# Substitutions in a nanobody against an Enterococcus SseB domain protein

The target is the SseB protein N-terminal domain-containing protein from Enterococcus.

Target sequence, possibly a single domain: MRARDLLTALTTTTQQEYQGIYLSRKETLVPFTTIAQDASGNLILFFEPNRPPLSIKELYTSLMLHKNLPLLYWDGEERQKVYGFREEDQQIIL

Starting nanobody, numbered sequentially along the chain: QVQLVESGGGLVQAGGSLRLSCAASGSVSSDAIRGWYRQAPGKQRELVAAILSEGQIVYADSVKGRFTLSRDNAKNTVYLQMNSLKPEDTAVYYCNVFQGRFYWGQGTQVTVSS

Predicted complex (target, then binder):
Amino acid sequence: MRARDLLTALTTTTQQEYQGIYLSRKETLVPFTTIAQDASGNLILFFEPNRPPLSIKELYTSLMLHKNLPLLYWDGEERQKVYGFREEDQQIIL
Amino acid sequence: QVQLVESGGGLVQAGGSLRLSCAASGSVSSDAIRGWYRQAPGKQRELVAAILSEGQIVYADSVKGRFTLSRDNAKNTVYLQMNSLKPEDTAVYYCNVFQGRFYWGQGTQVTVSS
């Protein structure tokens, strides 16, 4: 998907404030902490344990500024496609 | 605690112009993200234009050069000037404020006849 596709999906969230975005990994939630562009022009989401999550506003800003870029996440070993998200207890989980 | 009221929609012939307004009431932060989305029947809601926290303005590719987003801080109002309108611009236009969460207006219909 492209960054604009996640941007659109985020506009359908509930009216509550979300605490952050997370990756579910081996039944553990790892917070989204960094977004960066790689040399090929992909926008990459990074997840780091034991750090506070990046704010929803900062993510939203980055998605708007880079709306046409392909969106991927780093799983610790390789780039992976973003399939969508679910909502749980004021958390957004990829 | 933010209420948004859109105005300025209507019926216009292709090539025409409309100006949408979005007046906000309640507490709107100076660093809130403000803008416009639109939704055509059977399609997903899409970003049209937004003013970001630092004042940068982002436009959808399909409207660049034709639409201009602006604001009047004294009136707490955001405007969308829509020029060279096309039938493809037909949609309900929603104003939006993001400050911790999303706030939406009720929408205003824009219809562009060929």

Every structure and outcome here is a computed prediction, and none comes from measurement.

1. What do p.Gly100Arg and p.Arg101Leu do in the nanobody's CDR3 loop? Prediction: binding is essentially unchanged, and the starting design remains the reference, the best design so far. Arg100 forms a salt bridge with target Glu17, while Leu101 lies against target Gln15 without the old arginine's hydrogen bonds to it. The effects may cancel.

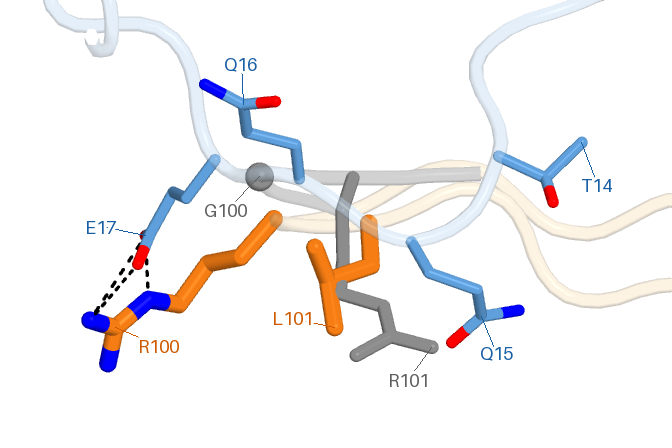
Substitutions p.Arg101Leu and p.Gly100Arg near target Gln15 and Glu17, with old side chains gray, new ones orange and target residues blue. These views use one predicted model apiece and draw its polar contacts as dashes; the text counts only contacts that most of the models share.

2. How does a candidate with p.Ser53Asp, p.Gln56Arg and p.Phe102Trp fare? Prediction: it is a better predicted binder and becomes the reference. In CDR2, Asp53 pairs with target Lys57 and Arg56 rests against target Leu65. In CDR3, Trp102 reaches target Met64 and hydrogen-bonds to target Tyr60, which a phenylalanine side chain cannot do. Any of these could contribute.

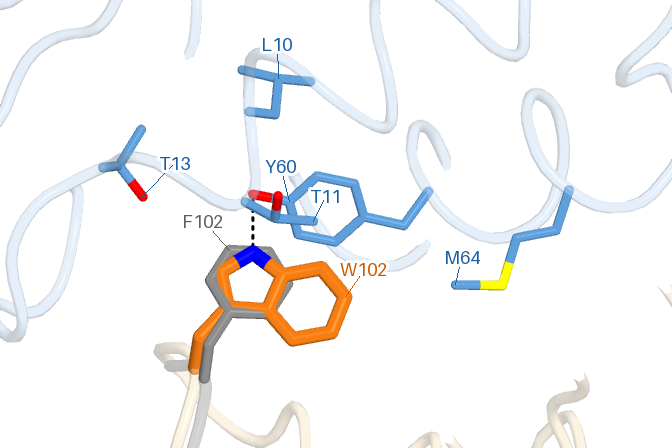
Substitution p.Phe102Trp beside target Thr11, Tyr60 and Met64.

3. What follows from p.Asp53Ser with p.Gly100Phe? Prediction: a large predicted loss, with no reliable bound arrangement. Serine cannot keep the salt bridge to target Lys57, and phenylalanine adds bulk where glycine only grazes target Glu17 and Tyr18. Either might be responsible.

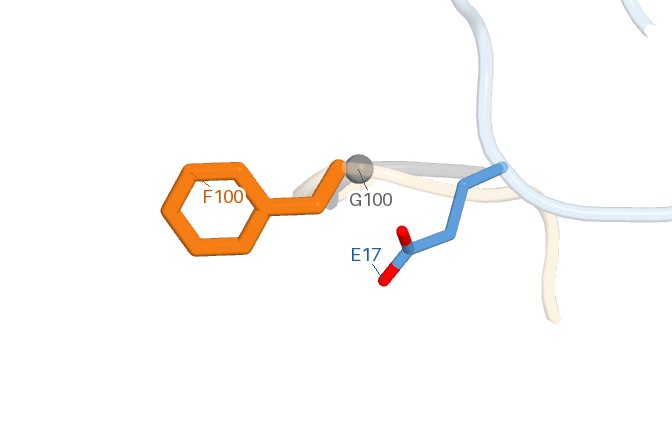
Substitution p.Gly100Phe beside target Glu17.

4. What about p.Ile33Asp, p.Phe98Leu and p.Arg101Ser? Prediction: the set is predicted to destabilize the complex severely, leaving the nanobody's placement uncertain. In the reference, Ile33 in CDR1 contacts target Lys57 and Met64, and binder Phe98 meets target Ile56, Lys57 and Tyr60. Burying an aspartate in this largely nonpolar patch is a plausible cost.

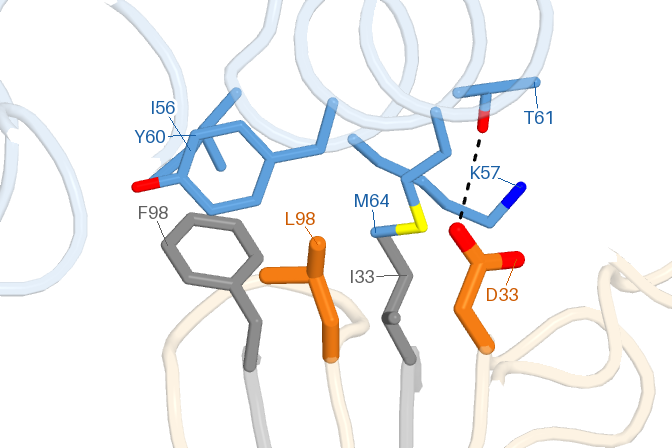
Substitutions p.Phe98Leu and p.Ile33Asp with target Ile56, Lys57, Tyr60 and Met64.

5. How do p.Asp31Ala, p.Leu52Tyr and p.Gly100Asp affect binding? Prediction: predicted affinity is much lower, and no dependable pose emerges. Alanine removes the CDR1 charge that pairs with target Lys57. Tyrosine may crowd target Met64 and Leu65, and the new aspartate may repel target Glu17.

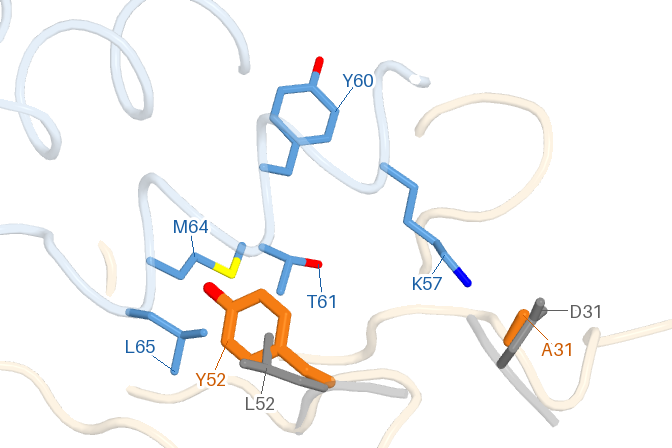
Substitutions p.Leu52Tyr and p.Asp31Ala, overlaid on the reference pose, with target Lys57, Met64 and Leu65.

6. What happens with p.Gly100Lys and p.Arg101Gly? Prediction: the pair is predicted to strengthen binding greatly, making this candidate the reference. Lys100 forms a salt bridge with target Glu17, and its backbone hydrogen-bonds to that of target Tyr18. Gly101 gives up the arginine's bond to target Gln15. Since a similar salt bridge brings no net gain in candidate 1, the backbone pairing, perhaps eased by glycine's flexibility, may matter more.

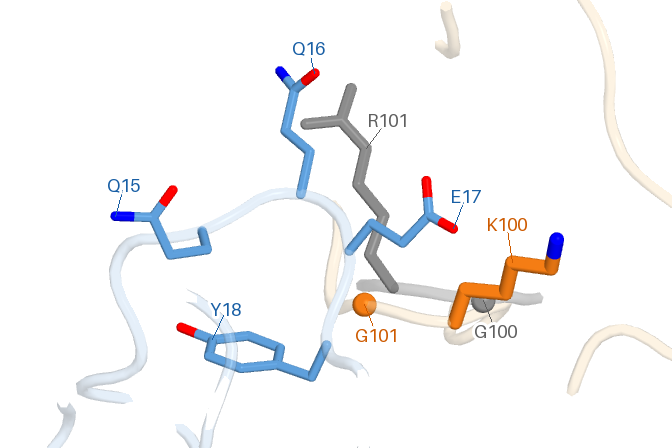
Substitutions p.Arg101Gly and p.Gly100Lys along target Gln15 to Tyr18.

7. Where do p.Val28Ile, p.Ser30Pro and p.Phe98Ile lead? Prediction: to a poorer predicted binder, so candidate 6 stays. Neither CDR1 position touches the target consistently, before or after. Ile98 still meets target Lys57 and Tyr60 but not Ile56. Binder Tyr37 and Asn96 lose their hydrogen bonds to target Tyr60, and CDR3's backbone pairing moves from target Tyr18 to Gln16, suggesting a shifted loop.

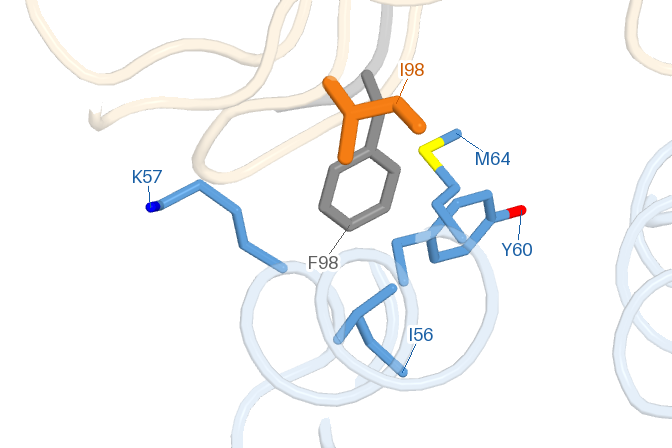
Substitution p.Phe98Ile beside target Ile56, Lys57 and Tyr60.

8. What is the effect of p.Asp31Asn, p.Leu52Phe and p.Asp53Thr? Prediction: they are predicted to weaken binding sharply, and the complex cannot be modelled with confidence. Both aspartates pair with target Lys57 in the reference, and their neutral replacements cannot supply that attraction. The ring at binder position 52 may also fit badly.

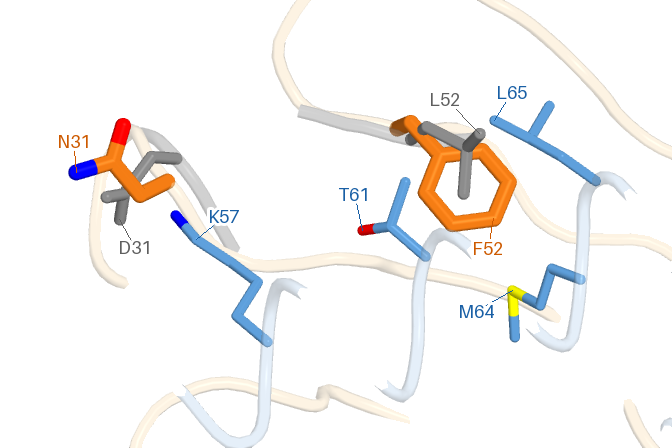
Substitutions p.Leu52Phe and p.Asp31Asn, overlaid on the reference pose, with target Lys57, Met64 and Leu65.

9. How do p.Asp31Leu, p.Leu52Phe and p.Asn96Phe compare with the reference? Prediction: a far poorer predicted binder, without a trustworthy pose. Nonpolar side chains cannot reproduce binder Asp31's salt bridge to target Lys57 or binder Asn96's hydrogen bond to target Tyr60, which may explain the drop.

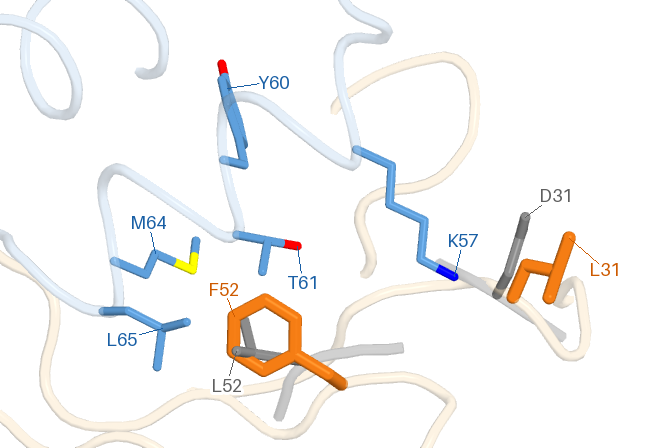
Substitutions p.Leu52Phe and p.Asp31Leu near target Lys57, Tyr60, Met64 and Leu65.

10. What comes of p.Leu52Ile, p.Asp53Ser and p.Trp102Phe? Prediction: predicted affinity is far lower. Ile52 keeps leucine's contacts, but Ser53 lets go of target Lys57. The reference's Trp102 nestles among target Leu10, Thr13, Tyr18, Ile56, Tyr60 and Ile92, whereas phenylalanine reaches only target Leu10, Thr11 and Tyr60 and makes no hydrogen bond. The latter two substitutions seem the likelier causes.

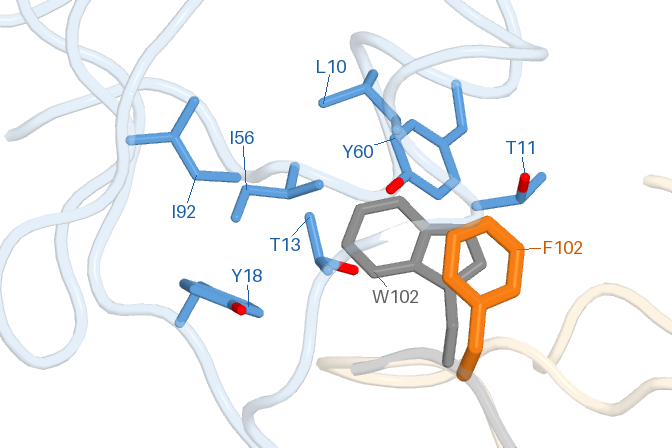
Substitution p.Trp102Phe among target Leu10, Tyr18, Ile56, Tyr60 and Ile92.

11. What if the candidate carries p.Tyr59Ser, p.Phe98Asp and p.Tyr103Leu? Prediction: a heavy predicted loss, with the binding geometry unresolved. Aspartate puts a charge where a ring lies against target Ile56 and Tyr60, probably a poor trade. The replaced tyrosines also touch the target, binder Tyr59 through its backbone at target Lys67 and binder Tyr103 at target Gln16.

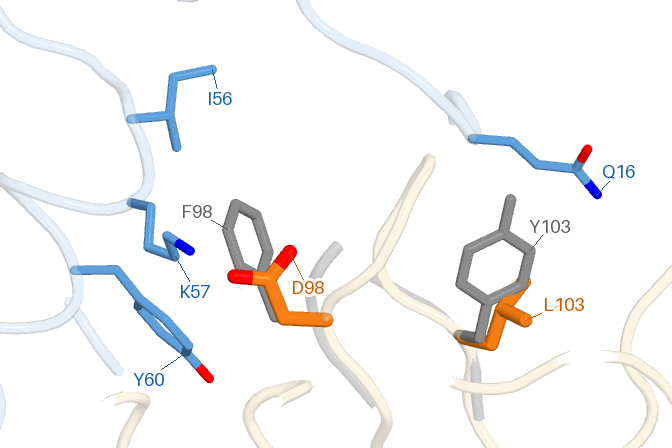
Substitutions p.Phe98Asp and p.Tyr103Leu, overlaid on the reference pose, with target Gln16, Ile56 and Tyr60.

12. How does the complex respond to p.Asp31Gln, p.Ile33Val and p.Tyr59Arg? Prediction: they are predicted to destabilize it greatly, and no clear pose is found. Glutamine lacks the charge that attracts target Lys57, valine offers less surface to target Tyr60 and Met64, and arginine might repel target Lys67. Their effects cannot be separated.

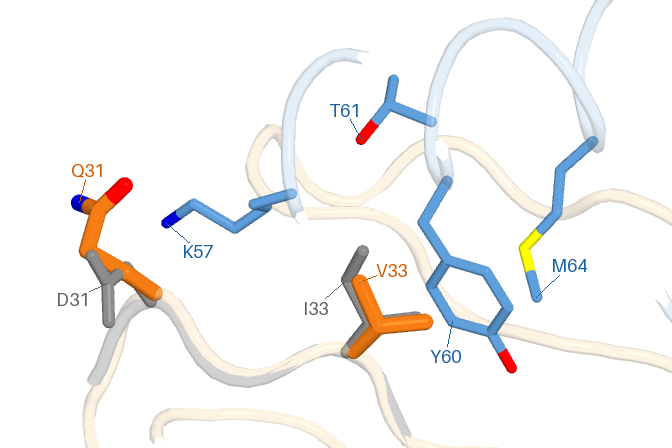
Substitutions p.Ile33Val and p.Asp31Gln, overlaid on the reference pose, with target Lys57, Tyr60 and Met64.

13. What do p.Ser30Pro, p.Gly55Asp and p.Phe98Ile do together? Prediction: they give a predicted gain, and this candidate becomes the reference. Ile98 contacts target Ile56 and Tyr60, while binder Pro30 and Asp55 have no lasting target contact. Binder Leu52 gains contact with target Thr61 and a backbone hydrogen bond to target Lys57, although binder Asp31 and Asp53 lose their salt bridges to that lysine. Candidate 7 differs only in carrying p.Val28Ile instead of p.Gly55Asp, and direct contacts at those positions do not explain the reversal.

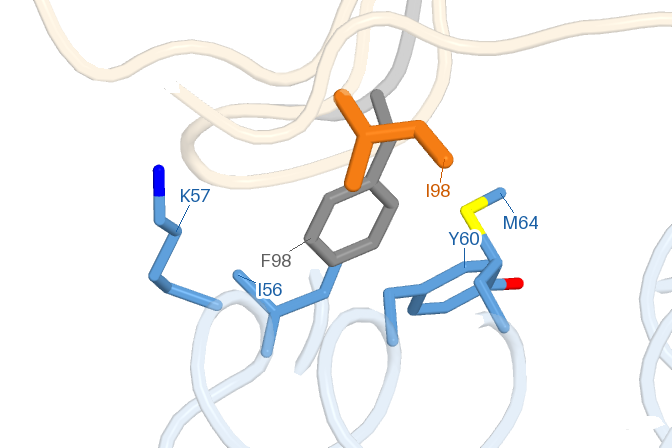
Substitution p.Phe98Ile with target Ile56, Lys57, Tyr60 and Met64.

14. What results from p.Ile33Glu, p.Lys100Phe and p.Trp102Phe? Prediction: a much poorer predicted binder that cannot be placed reliably. Glutamate brings charge to a position facing target Tyr60 and Met64, and Phe102 lacks tryptophan's hydrogen-bond donor. Phe100 might also disturb the backbone pairing with target Tyr18.

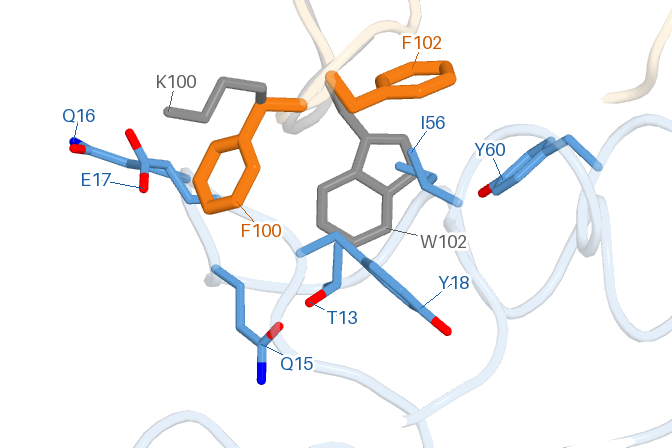
Substitutions p.Trp102Phe and p.Lys100Phe, overlaid on the reference pose, with target Glu17, Tyr18 and Tyr60.

15. How do p.Leu52Met, p.Ile98Val and p.Gly101Ser fare? Prediction: they are predicted to weaken binding substantially. Met52 and Val98 keep their packing partners, Ser101 bonds to the backbone of target Gln16, and binder Asp31 regains its salt bridge. However, hydrogen bonds from binder positions 52, 100 and 102 to target Lys57, Tyr18 and Tyr60, respectively, disappear, which may outweigh those additions.

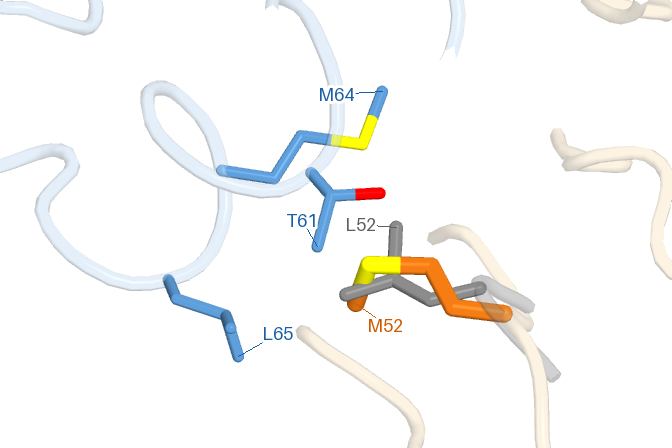
Substitution p.Leu52Met beside target Thr61, Met64 and Leu65.

16. What happens with p.Leu52His, p.Gly101Phe and p.Trp102Leu? Prediction: a large predicted loss. His52 no longer engages target Lys57 or Leu65, and binder Leu102 merely brushes target Ile56 and Tyr60. Binder Phe101 leans on target Glu17, but the backbone pairing with target Tyr18 is gone. Leucine probably underfills the space that tryptophan occupies.

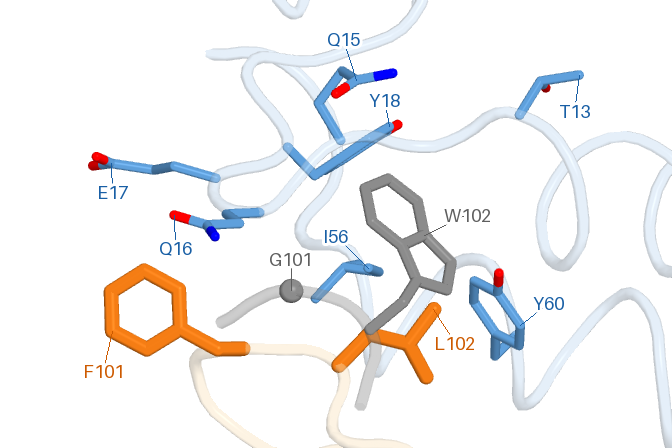
Substitutions p.Trp102Leu and p.Gly101Phe near target Glu17, Tyr18, Ile56 and Tyr60.

The best design overall is candidate 13, a far better predicted binder than the start, with a confidently modelled interface. It carries p.Ser30Pro, p.Ser53Asp, p.Gly55Asp, p.Gln56Arg, p.Phe98Ile, p.Gly100Lys, p.Arg101Gly and p.Phe102Trp.

Final sequence: QVQLVESGGGLVQAGGSLRLSCAASGSVSPDAIRGWYRQAPGKQRELVAAILDEDRIVYADSVKGRFTLSRDNAKNTVYLQMNSLKPEDTAVYYCNVIQKGWYWGQGTQVTVSS

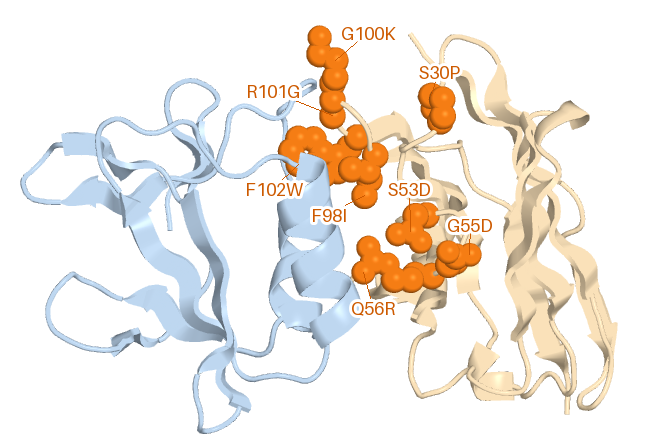
The whole final complex, with the target pale blue, the binder pale orange and side chains that differ from the start as orange spheres.

The predictions favor a binder that covers the target's helical Ile56, Tyr60, Met64 and Leu65 with well-fitted nonpolar side chains: Ile33, Leu52 and, depending on the surrounding sequence, isoleucine or phenylalanine at 98. In CDR3, they favor Trp102 for its broad ring and hydrogen bond to target Tyr60, and Lys100 followed by Gly101, with the lysine's backbone paired to target Tyr18. The framework adds contacts that no candidate tests, including Tyr37 and Trp104 against target Thr11, and binder Asp61 paired with target Lys67.

The favored designs also keep aspartates at binder positions 31 and 53, near target Lys57, although the final model lacks their salt bridges. The predictions argue against acidic residues at binder positions 33 or 98, smaller side chains at 102, and replacing Leu52 or Gly101. Because every candidate combines substitutions, these preferences are inferred from patterns, and none is established for a single residue alone.